Redesigning a Minibinder for a Nuclease-Like Domain, Trial by Trial

The target is the Phage-Barnase-EndoU-ColicinE5/D-RelE like nuclease 3 domain-containing protein from Candidatus Nomurabacteria; the sequence shown may be one domain of it.

Target sequence: MKENSNFYVDENLKLKEYLEKAKTLYIKNNEIYCPYFQQKITLNSDGFNHLQFKPNRMPRNISAQIRKLSLLKRALEIIPKIGTLQEYRTRIEKVGKKGNDNFFKTKNVQYWGFHAILQDKKNKIIIVLKQIGDGKIIFWSVMADSKQKLYKDGIEEE

The binder is a minibinder of 74 residues.

Starting design: MARVTFSEFREILRLLKEIAEELRAEGKDTSGSVELEVDGRKFYVFYEFRGRKVRFYVYYFENDDVYKMLFILD

Co-folded model of the target and the binder:
Amino acid sequence: MKENSNFYVDENLKLKEYLEKAKTLYIKNNEIYCPYFQQKITLNSDGFNHLQFKPNRMPRNISAQIRKLSLLKRALEIIPKIGTLQEYRTRIEKVGKKGNDNFFKTKNVQYWGFHAILQDKKNKIIIVLKQIGDGKIIFWSVMADSKQKLYKDGIEEE
Amino acid sequence: MARVTFSEFREILRLLKEIAEELRAEGKDTSGSVELEVDGRKFYVFYEFRGRKVRFYVYYFENDDVYKMLFILD
Repeated sequence: MKENSNFYVDENLKLKEYLEKAKTLYIKNNEIYCPYFQQKITLNSDGFNHLQFKPNRMPRNISAQIRKLSLLKRALEIIPKIGTLQEYRTRIEKVGKKGNDNFFKTKNVQYWGFHAILQDKKNKIIIVLKQIGDGKIIFWSVMADSKQKLYKDGIEEE
Repeated sequence: MARVTFSEFREILRLLKEIAEELRAEGKDTSGSVELEVDGRKFYVFYEFRGRKVRFYVYYFENDDVYKMLFILD
């Protein structure tokens, strides 16, 4: 087995494979109807980029990206079936680019965190949906639900 | 399944926004509790107001089980 002598190459190759699968899922499922909201959830580039980058625009480390990407298919299968809201967050955020007057536009942004138990009855995930103003509701993130709460402010840090 | 419907969620959120507006008008960091009723269902709310952010810990009961939601209005 030659994997050990090329550790960094193997991790990057694995990430590339996960990203290609995720791109395929985004194309196939660019909109998913969610009866809970009685509307479609959009999979777009903002959500896809959020799986790869933290809110501070730093890339997530490779293992963190792979963990989120490995949960993606399961998360998308759950969106049509969600019904148990566990976390909700709203805040005013600066959006877009600073205008010629050196001010950002601000809009109300909403986040919903739905907890789900996977079919194996052991693993739990959190699915995060996001809406800026009155725009589309998009798929924003997925993460494993830890036995210990890892986030002080709920779903904000992921 | 003891779920909160989207209709119930919207009414809970409306009531929590009213509380947040009152807390922000007072401007003083505080914590406390309140009981809400939506379509005959009772929800027990503990809140923490600090700075501009209000955290609402919302609890409700179905049979002998307790369920909770976290609302953060920032």

All structures and outcomes here are computed by a structure prediction model, not measured, and real binding may differ.

The starting design sits on the target with two elements. The first is its strand 4, where the backbones of L70 and I72 hydrogen-bond with target Q86, Y88 and T90, while the side chains of M69, F71 and L73 rest on target L85, Y88 and T90. The chain ends just after this strand at D74, which forms a salt bridge with target R89. The second is helix 1, whose F6 meets target Y36 and F37, whose F9 meets target L85, Y88 and W112, and whose L13 meets target Y88. R3, in the loop before the helix, touches target G83. On strand 3, K53 lies near the like-charged target R89, and R55 pairs with target D153.

Each trial changes one or two residues of the parent sequence, the best design so far. A variant replaces the parent only if it ranks better.

Trial 1. The substitutions are F6->N, at the start of helix 1, and D74->N, at the chain's end. Can two amides stand in for a ring and an acid? Result: the pair is predicted to be deleterious, and the parent sequence stays. In the parent, F6 lies against target Y36 and F37, and D74 pairs with target R89 and touches R91. The variant has no reliably placed interface to compare. Asparagine is polar where F6 was greasy and neutral where D74 was charged, which probably hurts, though the two effects can't be separated.

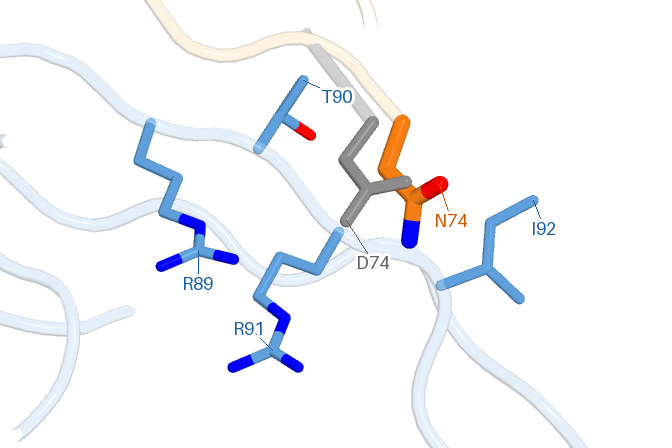
Close-up of D74->N near target R89, T90, R91 and I92, with the old side chain in gray, the new one in orange and the target's residues in blue. In every panel, a dashed line is a polar contact in that particular model; only those that persist from model to model count as bonds in the text.

Trial 2. Now R3->K, in the opening loop, joins F6->Y, on helix 1. Both are conservative: one basic residue for another, and one aromatic ring for another. How much should change? Result: the pair is predicted to be neutral, so neither substitution is carried forward. K3 still touches target G83, and Y6 still lies against target Y36 and F37. The likely reason is that charge and aromaticity are both kept.

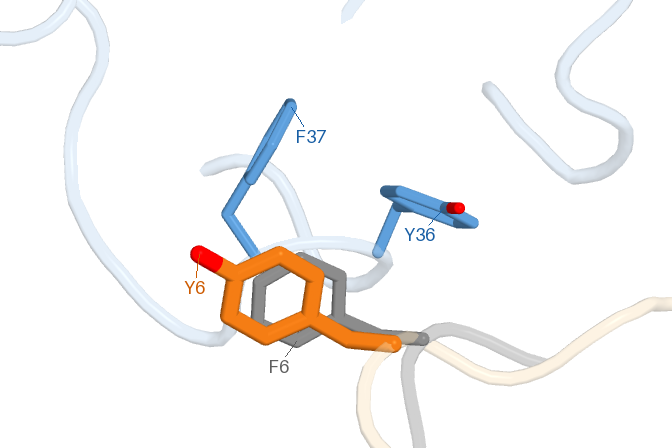
Close-up of F6->Y beside target Y36 and F37.

Trial 3. What if the end of the chain is reshaped, with L73->I on strand 4 and D74->E just after it? Result: no real change in binding is predicted, and the parent sequence stays. I73 keeps its contact with target T90 but no longer touches Y88. E74 keeps the salt bridge with target R89 and a backbone hydrogen bond with T90, loses the one with I92, and comes near the like-charged target E156. Keeping the acid probably preserves most of what D74 did.

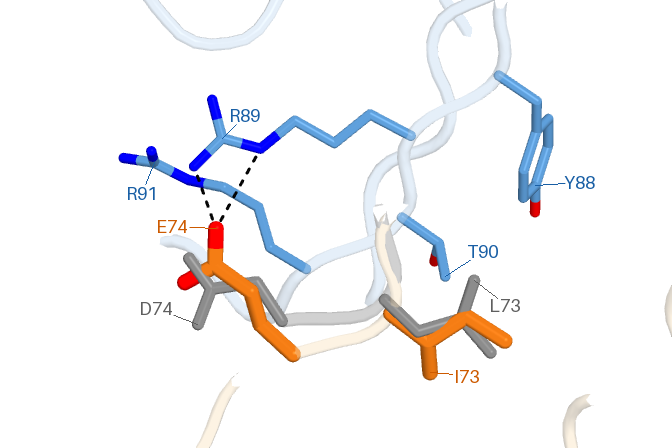
Close-up of D74->E and L73->I near target Y88, R89, T90 and R91.

Trial 4. L13->Y on helix 1 and F71->Y on strand 4 both alter side chains that rest on target Y88. Does a tyrosine at each suit that spot? Result: the pair is computed to be unfavorable, and the parent is unchanged. L13 and F71 both give target Y88 a greasy surface, and the model finds no dependable arrangement for their replacements. Two added hydroxyls may be poorly suited to this packed area, but which substitution does the harm is unknown.

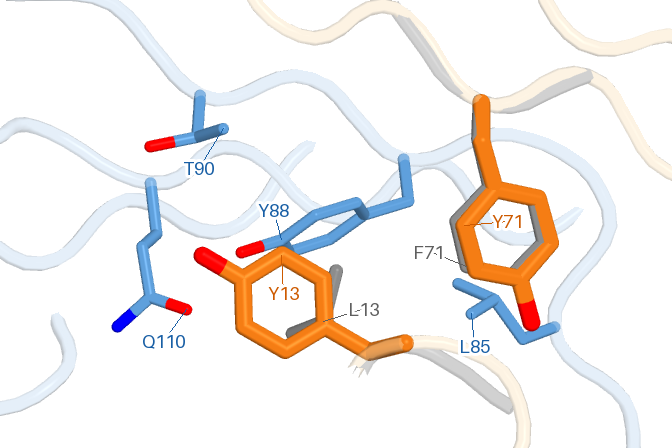
Close-up of L13->Y and F71->Y near target L85, Y88, T90 and Q110.

Trial 5. Here L13->F puts a ring on helix 1, and I72->Q puts an amide on strand 4. Will the interface accept a bulkier greasy residue and a polar one? Result: together they are predicted to weaken binding, and neither is kept. L13 rested on target Y88; I72 touched target R89 and D153 while its backbone bonded with Y88 and T90. No trustworthy new contacts can be read. F13 is larger than leucine and Q72 is polar, so either could be at fault.

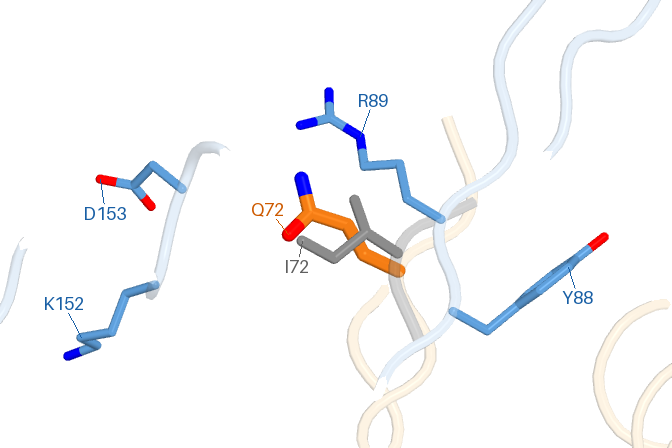
Close-up of I72->Q near target Y88, R89, K152 and D153.

Trial 6. Helix 1 changes twice, with F9->V and L13->Y. One side chain shrinks and the other grows; can they compensate? Result: the prediction is deleterious, and the parent sequence remains. F9 spans target L85, Y88 and W112, while L13 covers Y88, and the variant's interface can't be placed with confidence. Valine is much smaller than phenylalanine and probably can't fill the same space, though L13->Y may share the blame.

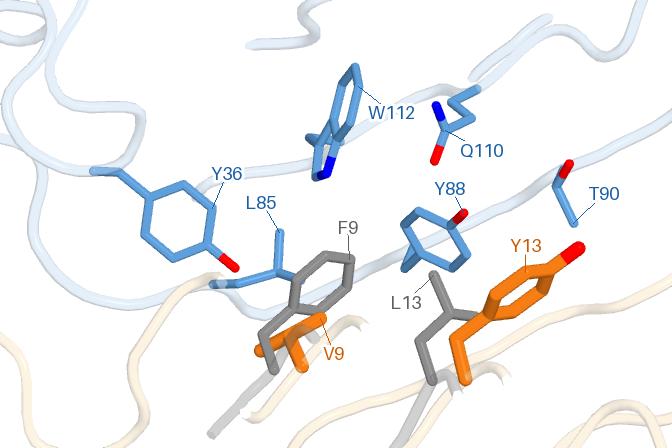
Close-up of F9->V and L13->Y near target Y36, L85, Y88, T90, Q110 and W112.

Trial 7. K53->V removes a positive charge from strand 3, and F71->K adds one to strand 4. What does moving the charge do? Result: the swap is computed to be unfavorable, and it is dropped. K53 sat close to target R89, a like charge, so losing it might have seemed harmless. F71, however, rested on target Y88, and a charged lysine is a poor match for that greasy contact. This is the likelier cause, but the trial doesn't isolate it.

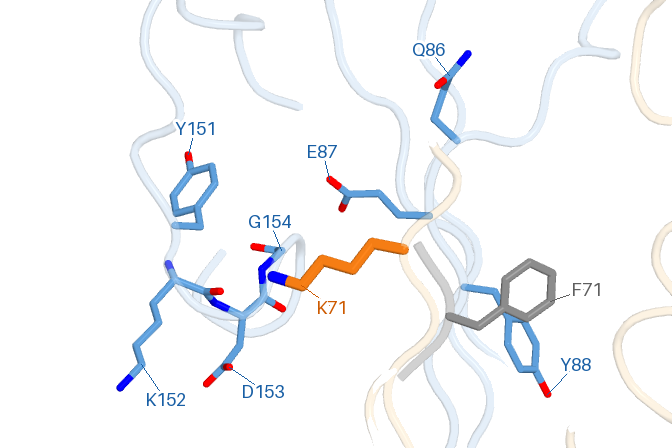
Close-up of F71->K, laid onto the earlier design's pose, near target Q86, E87, Y88, Y151, K152, D153 and G154.

Trial 8. R3->K returns, this time alone. Does the loop care which basic residue it carries? Result: it is predicted to be neutral, and R3 stays in the parent. K3 touches target G83 just as R3 did. The model also loses the salt bridge between the binder's D74 and target R89, far from the edit, yet the ranking hardly moves. The preserved positive charge fits the small effect at position 3.

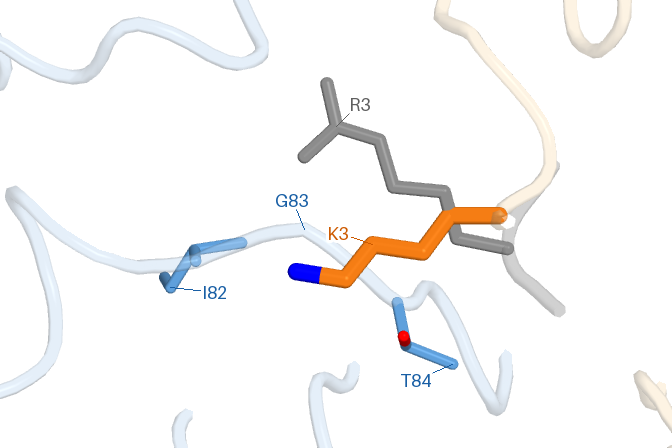
Close-up of R3->K near target I82, G83 and T84.

Trial 9. F9->Y adds a hydroxyl to a helix 1 ring, and D74->S replaces the final acid with a small neutral residue. Is either difference large enough to matter? Result: the pair is predicted to weaken binding, and the parent holds. F9 contacts target L85, Y88 and W112, and D74 pairs with target R89; the variant yields no firm contacts. Serine can't supply the lost negative charge, and the added hydroxyl may also be unwelcome among greasy neighbors.

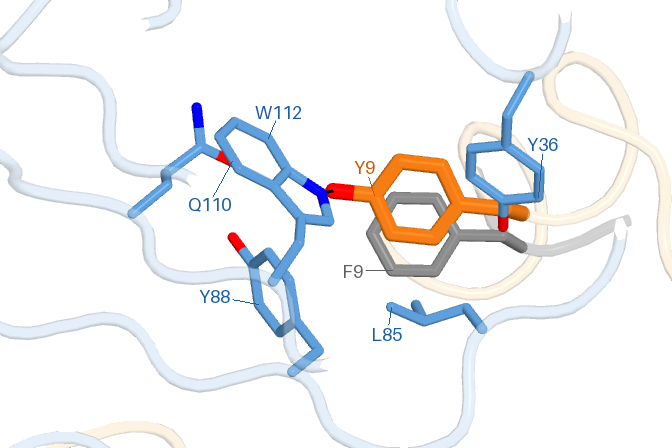
Close-up of F9->Y near target Y36, L85, Y88, Q110 and W112.

Trial 10. F9->H keeps a ring on helix 1 but makes it more polar, while I72->L keeps strand 4 greasy but changes its shape. Which property counts? Result: the combination is computed to be unfavorable, and both residues revert. F9 had target L85, Y88 and W112 around it, and I72 had R89 and D153 nearby; the new interface is too uncertain to describe. Histidine's polarity is a plausible problem at position 9, but the part played by I72->L stays open.

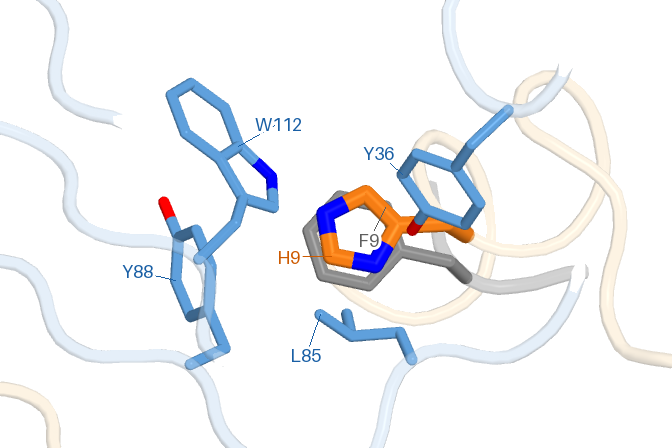
Close-up of F9->H near target Y36, L85, Y88 and W112.

Trial 11. F6->M trades a helix 1 ring for a flexible greasy chain, and D74->Q trades the final acid for a neutral amide. Would similar size be enough? Result: the prediction is deleterious, and the parent sequence is unchanged. F6 lay on target Y36 and F37, and D74 paired with R89. Once more the model settles on no dependable interface. Glutamine lacks the charge to pair with R89, and methionine lacks the ring, so either loss may contribute.

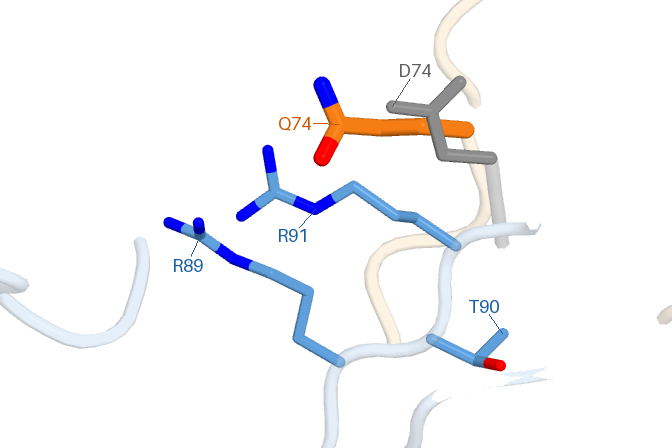
Close-up of D74->Q near target R89, T90 and R91.

Trial 12. L70->Y is tested alone on strand 4, where the parent's backbone bonds with target Q86 and Y88. What could a larger side chain with a hydroxyl add? Result: the substitution is predicted to be neutral, and L70 stays. The backbone bonds persist, and the Y70 side chain reaches target L150 and Y151 and hydrogen-bonds to the backbone of Y151 and K152. These extra contacts don't improve the ranking, and the contacts alone don't say why.

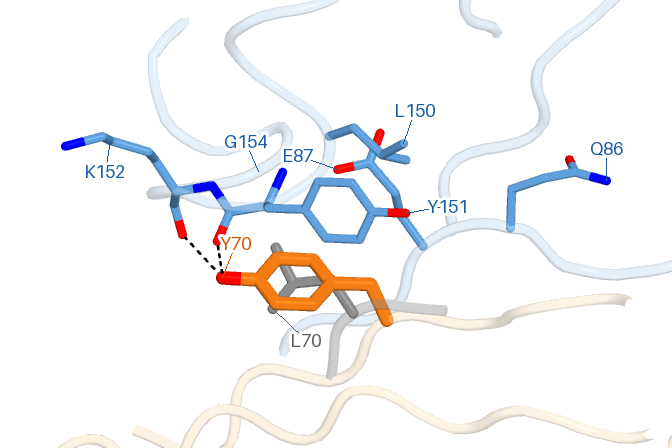
Close-up of L70->Y near target Q86, E87, L150, Y151, K152 and G154.

Trial 13. R3->Q removes the loop's charge, and L70->A trims the strand 4 side chain. How much were those side chains doing? Result: almost nothing changes in the prediction, and the parent is kept. Q3 still touches target G83, and the backbone at A70 still bonds with target Q86 and Y88. At position 70 the backbone probably matters more than the side chain.

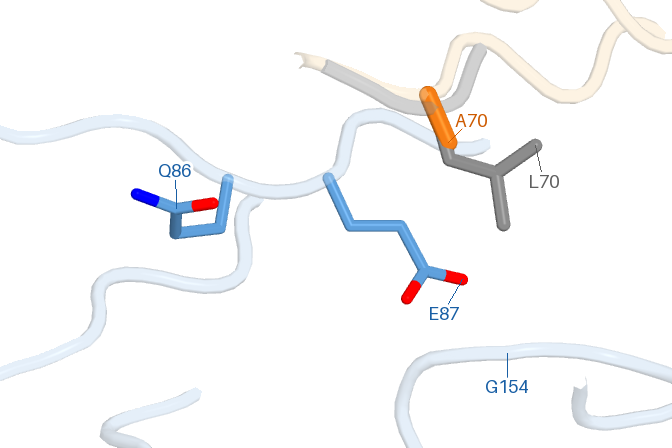
Close-up of L70->A near target Q86, E87 and G154.

Trial 14. F6->Y comes back without R3->K. Does the hydroxyl on helix 1 do anything by itself? Result: it is predicted to be beneficial, and Y6 enters the parent sequence. Y6 holds the same contacts with target Y36 and F37. Nearby, the binder's A2 now touches target Y36 and G83, and R3 gains a backbone hydrogen bond with G83. Tyrosine keeps the ring and adds polarity, which may suit this spot, although the same change was neutral alongside R3->K, so the gain deserves caution.

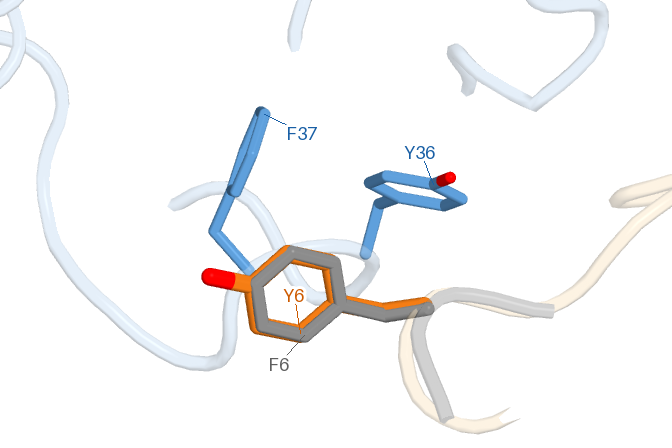
Close-up of F6->Y beside target Y36 and F37.

Trial 15. With Y6 in place, T30->S on strand 1 is paired with I72->V on strand 4. One position has no steady target contact and the other lies in the interface; what does the pair do? Result: the pair is computed to be favorable, and both join the parent. V72 keeps the backbone bonds with target Y88 and T90 and the contact with R89. Valine is slightly smaller but still greasy, so it plausibly fits, yet the listed contacts don't explain the gain or divide it between the two.

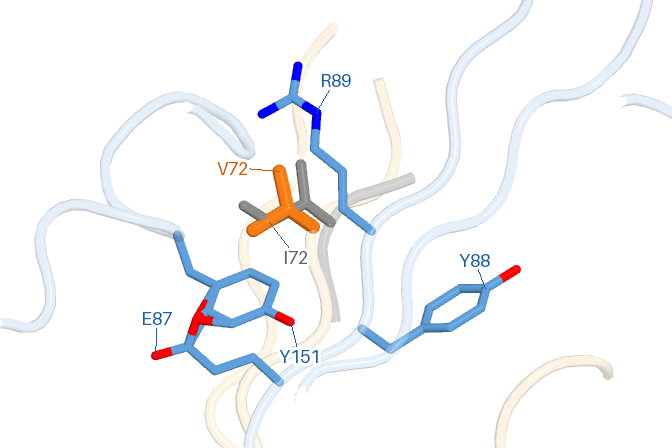
Close-up of I72->V near target E87, Y88, R89 and Y151.

Trial 16. K53->R on strand 3 and L73->I on strand 4 each swap like for like. Is that a safe pair? Result: it is predicted to weaken binding, and neither is adopted. R53 remains near the like-charged target R89, as K53 was, and I73 still touches target T90. The contacts look the same before and after, so they give no reason for the loss.

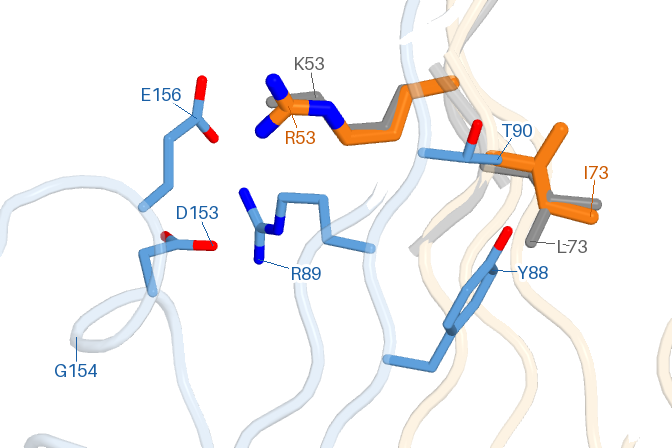
Close-up of K53->R and L73->I near target Y88, R89, T90, D153, G154 and E156.

Trial 17. T5->P lies in the loop just before helix 1, and E22->R lies far along that helix. Can residues with little or no contact shift the outcome? Result: they are predicted to strengthen binding, and both enter the parent sequence. P5 grazes target Y36 only lightly, as T5 did, and R22, like E22, has no steady partner on the target. Any benefit may therefore come from the binder itself, but that is a guess, and the pair can't be split.

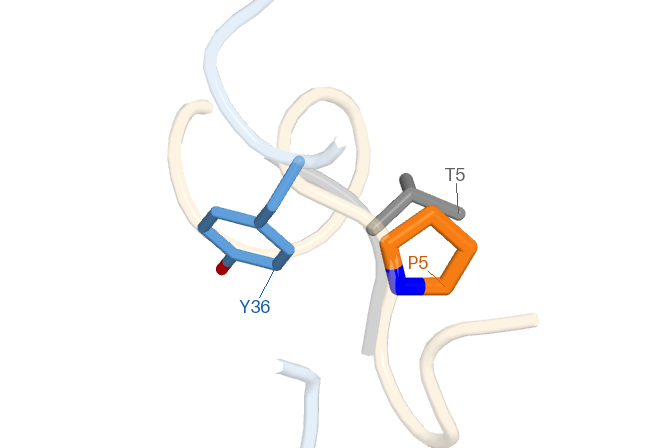
Close-up of T5->P near target Y36.

The parent sequence after this trial is the best design overall. It carries T5->P, F6->Y, E22->R, T30->S and I72->V, and it is predicted to be far better than the starting design.

Final design: MARVPYSEFREILRLLKEIAERLRAEGKDSSGSVELEVDGRKFYVFYEFRGRKVRFYVYYFENDDVYKMLFVLD

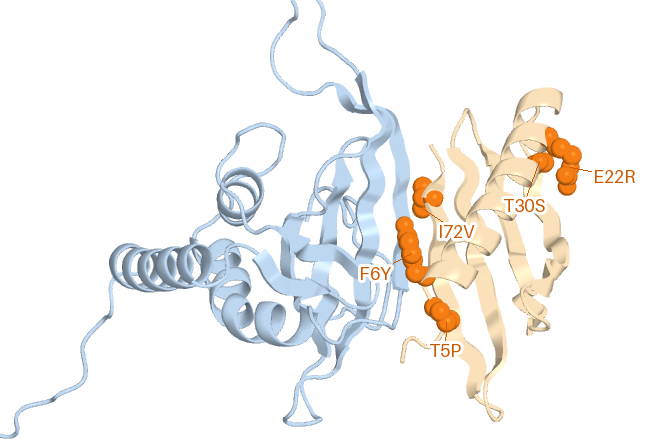
The whole final complex, with the target in pale blue, the binder in pale orange and the side chains that differ from the start as orange spheres.

What does this target want from a binder? The predictions favor a strand that pairs with target residues 86 to 90, with the backbones of positions 70 and 72 making the hydrogen bonds. The side chain at 70 appears flexible, since both tyrosine and alanine are neutral there. Position 72 does well as valine, while glutamine and leucine appear only in losing pairs.

Around target L85, Y88 and W112, the predictions favor greasy side chains: phenylalanine at 9 and 71, and leucine at 13. Every replacement tried at these three positions lost, but always with a partner, so the case is strong rather than proven. Position 6, facing target Y36 and F37, favors an aromatic ring, with tyrosine the best seen; asparagine and methionine fell in losing pairs.

At position 74, near target R89 and R91, an acid is the safer choice. Glutamate is tolerated, while all three neutral replacements came in losing pairs. The salt bridge itself may not be essential, since the final design's predicted contacts don't include it. Position 3 accepts lysine or glutamine without clear cost. Position 73 is less settled: isoleucine was neutral in one pair and unfavorable in another. It is best to avoid polar or charged groups in the greasy patch, and to test paired substitutions singly before trusting either one.